Designing a minibinder against a Streptomyces DUF4352 protein

The surface this binder covers is a patch of strands and adjoining loops on a DUF4352 domain-containing protein from Streptomyces. Nonpolar side chains lie there among polar and charged groups and stretches of exposed backbone. The binder is a helical miniprotein of 86 residues. Every structure and every effect on binding described here is computed, not measured.

Target sequence: MRTRATVSLIAAGLILGLTGCNSNVPEASDKPGDRETTPSAAKSPATKPKSDAPLKLRAGTHWSDTDNDGSHISGTTTALSYIQPATGVDLPNEAADFKNPTWAVLEVKVCADDSSTSVLVAQDPWALGFADDTRLDAPSLSGSGVPKPEYPTGNGALVRAGTCLRGKITFSLEHGTRPATVIYAPMGRDPIEWAVPKV

Starting binder sequence: GTRRLVELAIEVSFYMSPEEIERELAGNPKLLERYREVWAIISVAKGEQYSLSEVVKRVSEKLPEYRGELDRLADRLEELLRRARQ

A model of the two together, with the target as the first chain:
């Protein structure tokens, strides 16, 4: 039975910090490096990642997992762009759950590695996150009135080894609101977030 | 087999809503029941980023008794897919 993606939990985010942090004994620094200072000093600043800051749009995130039957899946998922207010949405305001909606379009892409088996993907794990800790899950708006190509709804789509699928996810939002993040969170895996650019 | 059925159920959904497919199956209550069960499994799987193999396994485990019904469902979905692509 395939367990939920415990593999992707925190491990990705905290591997550096805590797994060995308290054992970084000072002795490790008494070795090399700083003596021959000449100069190398100027050339290698140690940049230490400090936060779980959201990715910038267009930055891909790689994932990998193994099914219960031993089938391998791996690939890269990317939030490509976020547009609000969106053009090309041909829907009446009554299509929204809000009196005064605004439309937004998120474009995403998934690519399966050459070594992956086919992966089922859909809009369902995507969402918008807001500064007040609320979120708006996809699917939101779909059908003939939304911009194409539409990222899969329905029963999803298969992404075969070495192929990519790109598409648009359309949301209705209350006018005057704007999300802070795009979230990709398939159940059982760590969420991945991209920052929505400020206006 | 079951893999073919799962692939067809995914592919036909590009062209037809579940409601449209159910209307086409309404004349055959057994096939309609099987379609709803396959749909439910795929609906969960698409939110979890599963492999095709995992989806096929879950359908096989849930619906082990009647391979013939699954084959007939697959044939019917293939027919619907052909019509929808015209």

In the starting model, the binder's first and third helices meet the target around L120 and the loop containing N155. The binder's loop at positions 49 to 51 runs alongside target V119 and L120, then leads into the fourth helix near target D67. Each candidate carries one mutation and is compared with the parent, the best design up to that point.

What happens with K46→S, in the binder's third helix? The predicted effect is neutral, and the parent stays. The lysine lies against target L120, A122, D124 and N155, forms a salt bridge with D124 and hydrogen-bonds to the backbone of G154. Serine keeps only the L120 contact and the G154 bond, while binder S13 shifts its hydrogen bond from the backbone of target N155 to the side chain. The salt bridge appears dispensable in this setting.

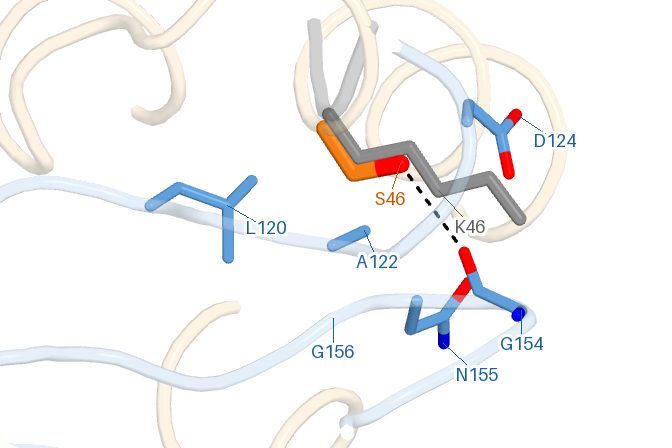
K46→S, with the old side chain in gray, the new one in orange and target residues including L120, D124 and G154 in blue. Dashes in these pictures mark polar contacts in a single prediction; the description keeps to bonds found in a majority of the models.

How does Q49→W fare in the binder's loop? Its predicted effect is strongly negative, so glutamine remains. Q49 rests against target W63 and V119 and hydrogen-bonds to Y184, while its backbone bonds to R189. With tryptophan, the binder cannot be placed reliably. A large, rigid ring may fit poorly in a site occupied by a slender polar side chain.

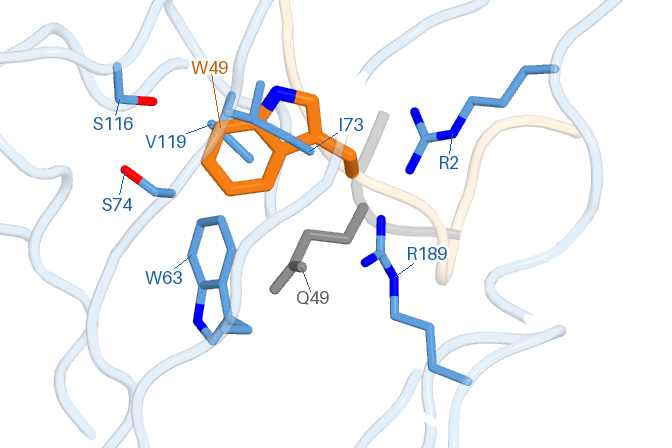
Q49→W, laid onto the parent's pose, near target W63, I73, V119 and R189.

What does W39→T do in the third helix? It has a large positive predicted effect, and this candidate becomes the parent. Tryptophan presses against target G154 and N155, whereas threonine only grazes N155. Elsewhere, the backbone of binder E48 gains a hydrogen bond to target R189, and binder I10 loses contact with target L120. One reading is that the bulky ring crowds the target loop and a smaller residue lets the binder settle. More contact at one position need not make a better interface.

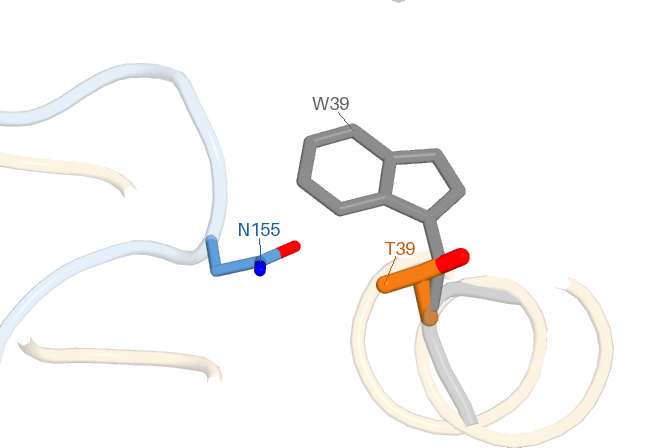
W39→T beside target N155, with the earlier binder laid onto the candidate's pose.

And Q49→I, back in the loop? The predicted effect is negative by a wide margin, and the mutation is dropped. In this parent, glutamine touches target W63, V119, Y184 and P186 and retains its bonds to Y184 and R189. The isoleucine candidate yields no trustworthy arrangement of the complex. Its branched side chain cannot hydrogen-bond, and together with the tryptophan result this suggests that the site favors glutamine's shape and amide tip.

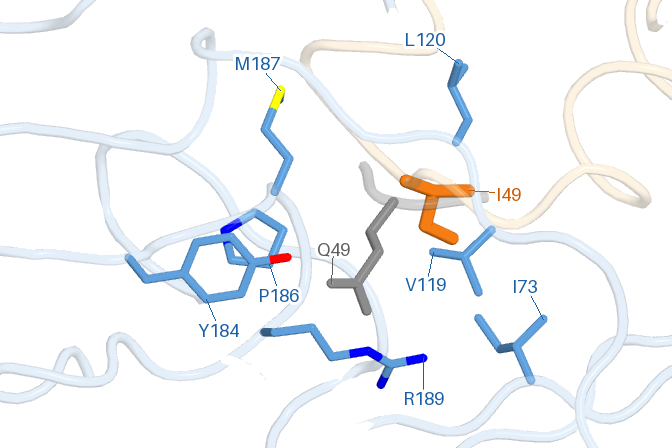
Q49→I among target V119, Y184, P186 and R189.

What follows from T39→N? The predicted effect is neutral, so threonine is kept. Asparagine turns a glancing contact with target N155 into a hydrogen bond, and binder I10 touches target L120 again. Since threonine and asparagine perform alike, the gain over tryptophan probably comes from their smaller size more than from any particular bond.

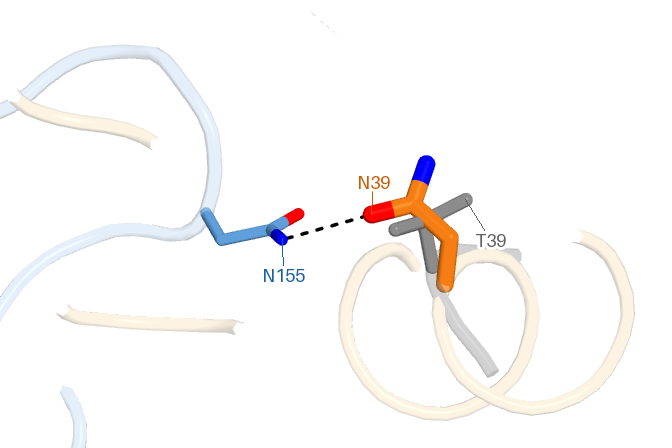
T39→N next to target N155.

How about F14→R, in the first helix? Here the predicted effect is positive, and the mutation is carried forward. Phenylalanine only brushes target R2, while arginine lies against target A157. Binder I10 also picks up target L120 and A157, and binder S13 meets target G154. No salt bridge appears, so the benefit may come from arginine's long side chain helping to seat this helix.

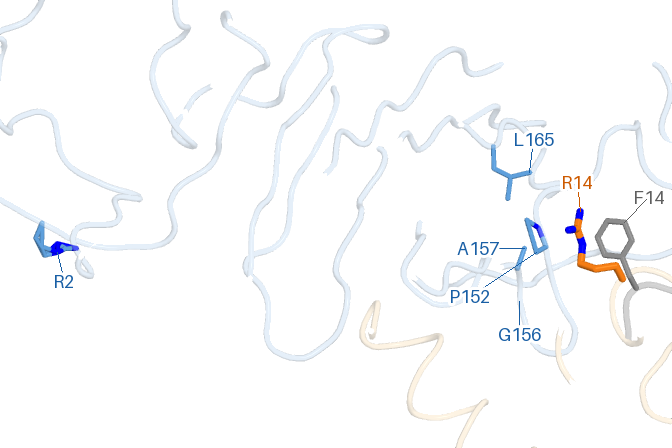
F14→R with target R2, G156, A157 and L165.

What comes of I42→Q, in the third helix? A strongly negative predicted effect leaves the parent in place. Isoleucine sits against target N155, and with glutamine the model finds no dependable placement for the binder. Although N155 is polar, the binder seems to need nonpolar packing beside it, perhaps to support its own helices too.

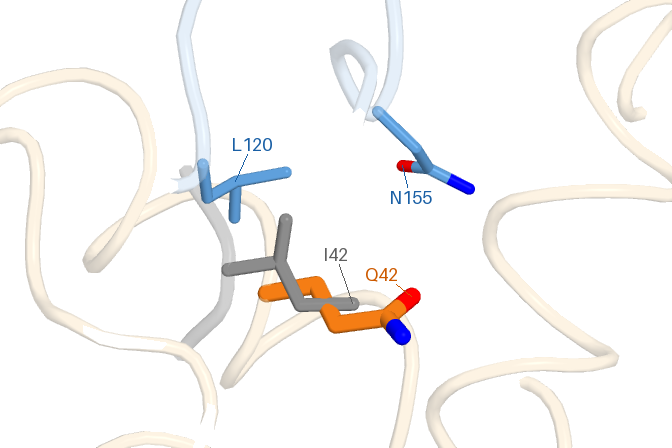
I42→Q near target L120 and N155.

Does G47→L, near the end of that helix, change anything? Its predicted effect is neutral, and glycine stays. Both residues make a backbone-to-backbone hydrogen bond with target M187. Leucine adds contact with target D124, and binder K46 now touches target N155, without a net gain. There is evidently room for a side chain here.

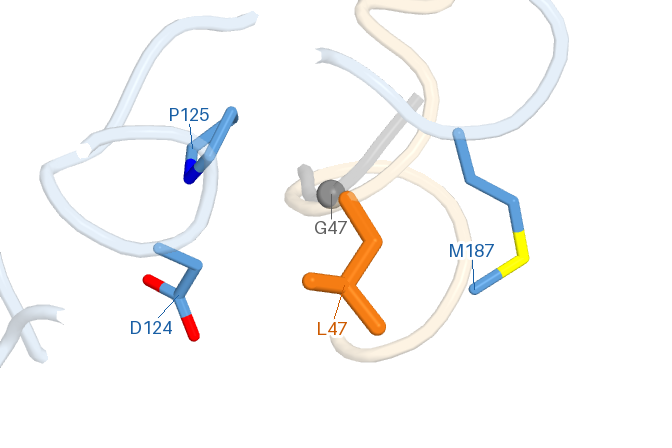
G47→L alongside target D124, P125 and M187.

What is the result of K46→W? The predicted effect is large and negative, so lysine is retained. In the parent it reaches along target L120 and A122, pairs with D124 and bonds to the backbone of G154. The tryptophan complex is too uncertain for its contacts to be read. Because serine was tolerated earlier, excess bulk is a likelier cause than the loss of charge alone.

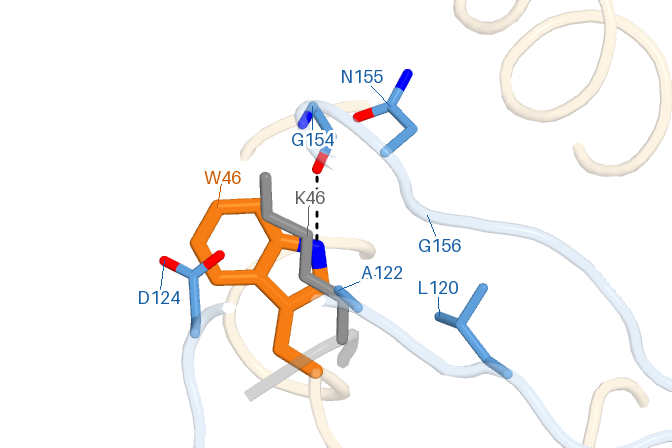
K46→W with target L120, A122, D124 and G154.

And K46→Q at the same position? The predicted effect is again strongly negative, and the candidate is set aside. Glutamine keeps the contacts with target L120, A122 and G154, adds packing and a backbone bond at N155, and loses D124. Binder T39 gains contact with target N155, while binder Q49 loses target V119. Serine also gave up the salt bridge, though in an earlier parent, so that loss is not a sufficient explanation. The shift at Q49 may contribute, but the contacts leave the cause open.

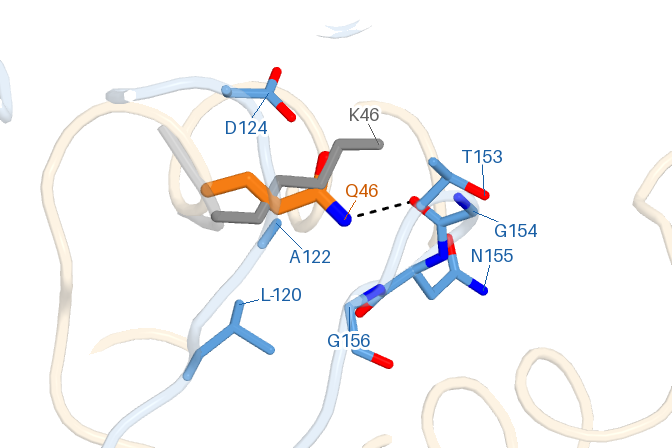
K46→Q with target L120, D124, G154 and N155.

What does A9→S bring to the first helix? The predicted effect is neutral, and alanine remains. Either residue hydrogen-bonds to target N155 through its own backbone, so the added hydroxyl has no evident role. Binder S13 loses its packing against target G154 at no apparent cost.

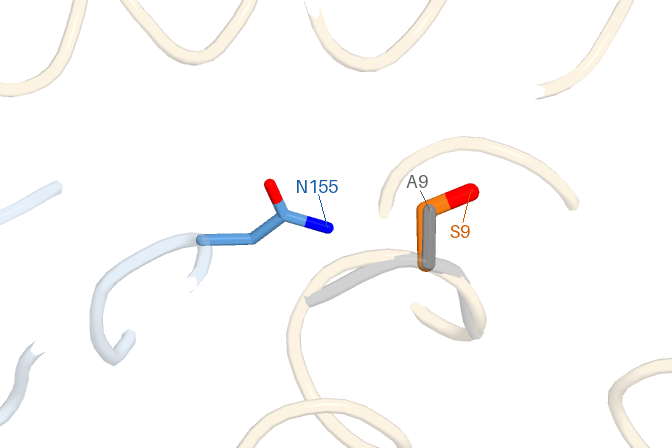
A9→S beside target N155.

How does the binder's loop respond to Y50→K? The predicted effect is positive, making this candidate the parent. Tyrosine's contact is a backbone-to-backbone hydrogen bond with target L120. Lysine preserves it and adds a salt bridge to target D67. The likely gain is that a long, positively charged side chain reaches a nearby acid without disturbing the backbone pairing.

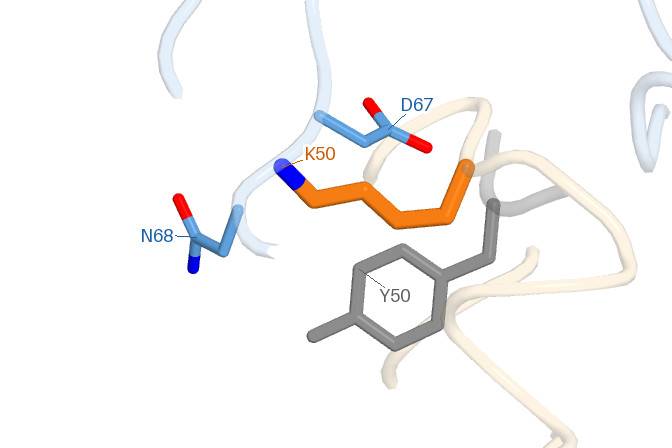
Y50→K near target D67 and N68.

What about G47→S? This mutation is neutral in its predicted effect and is not kept. The backbone bond to target M187 persists. Glycine, leucine and serine all behave similarly, as expected of a position that works through its main chain.

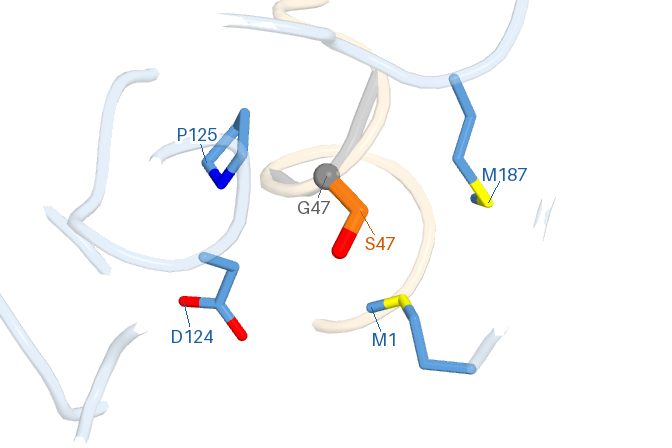
G47→S with target D124, P125 and M187.

What happens when Y35→F removes a hydroxyl from the third helix? The predicted effect is negligible, so tyrosine stays. Both rings make only marginal contact with target N155, which suggests that the hydroxyl contributes little to the interface.

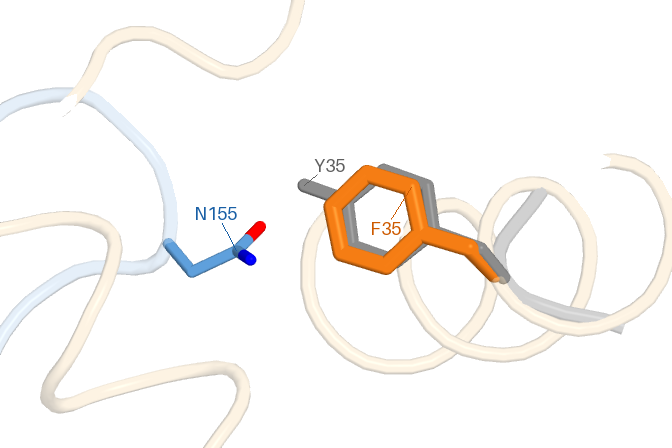
Y35→F near target N155.

And when Y35→N removes the ring altogether? The predicted effect is neutral here too, and the parent is unchanged. Asparagine has no consistent contact with the target, while binder K46 gains one with target N155. Position 35 seems peripheral enough to accept quite different side chains.

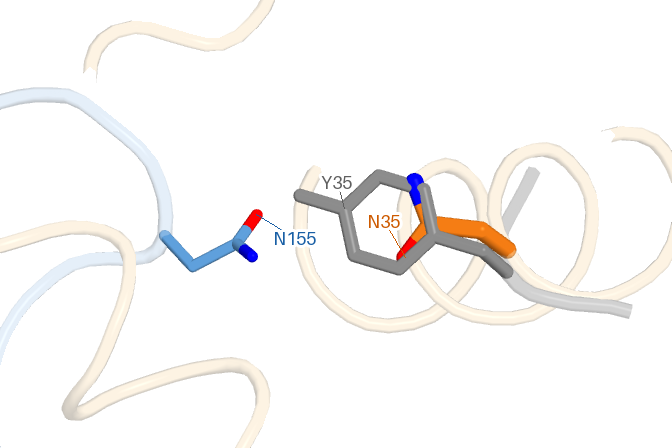
Y35→N near target N155.

How does P64→S fare, in a loop after the fourth helix? With a neutral predicted effect, it is not adopted. Neither proline nor serine makes a lasting contact with the target, and any extra loop flexibility appears not to affect the interface.

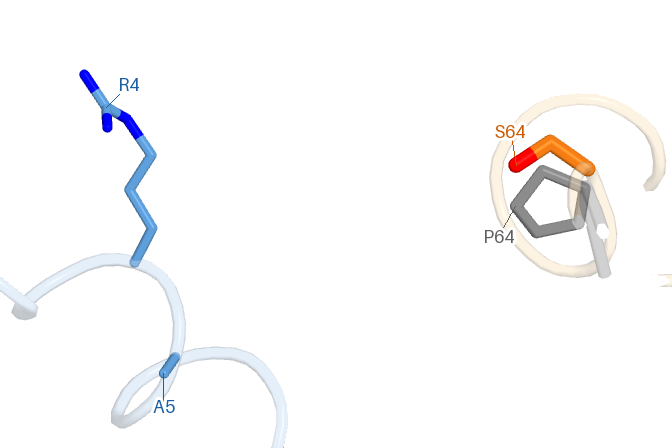
P64→S with target R4 and A5.

What does I10→L do in the first helix? The predicted effect is negative, and isoleucine is kept. Isoleucine fits against target L120, A157 and L158, whereas leucine trades A157 for N155. Binder S13 loses its bond to the backbone of target N155, binder R14 and L52 lose their packing on target A157 and S118 respectively, and binder K50 comes near the like charge of target R189. The two side chains are the same size, so the different branching probably shifts how the binder sits.

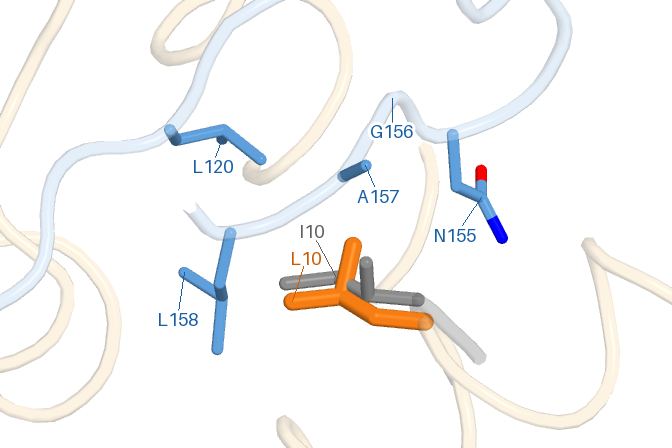
I10→L among target L120, N155, A157 and L158.

Which design comes out best overall? It is the one carrying W39→T + F14→R + Y50→K, with a confidently modelled interface and a large positive predicted effect relative to the start.

Final binder sequence: GTRRLVELAIEVSRYMSPEEIERELAGNPKLLERYREVTAIISVAKGEQKSLSEVVKRVSEKLPEYRGELDRLADRLEELLRRARQ

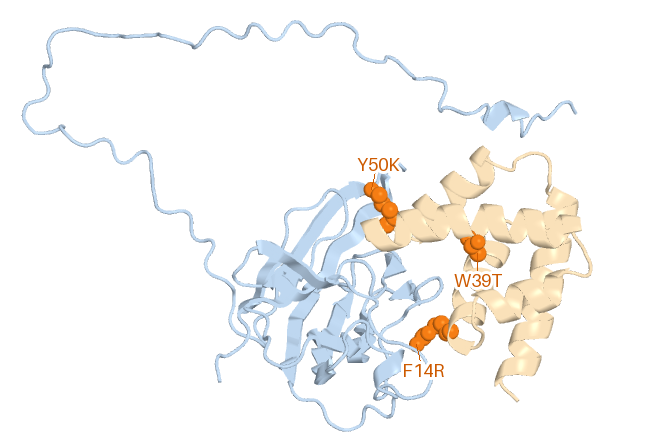
The whole final complex, with the target in pale blue, the binder in pale orange and the side chains of W39→T + F14→R + Y50→K as orange spheres.

What does this target want from a binder? Around target L120 and the stretch from G154 to L158, the predictions favor isoleucine at binder positions 10 and 42, arginine at 14, and a small polar residue such as threonine or asparagine at 39. In the binder's loop, they favor glutamine at 49, bonded to target Y184, and lysine at 50, paired with target D67. Lysine suits position 46 beside target D124, although serine matches it in the starting design. Backbone hydrogen bonds from binder positions 9, 47, 50 and 52 to target N155, M187, L120 and S118 also hold the modelled interface together.

Binder positions 9, 35, 47 and 64 tolerate the substitutions tried. The predictions argue against tryptophan at 39, 46 or 49, glutamine at 42 or 46, isoleucine at 49, and even the conservative leucine at 10.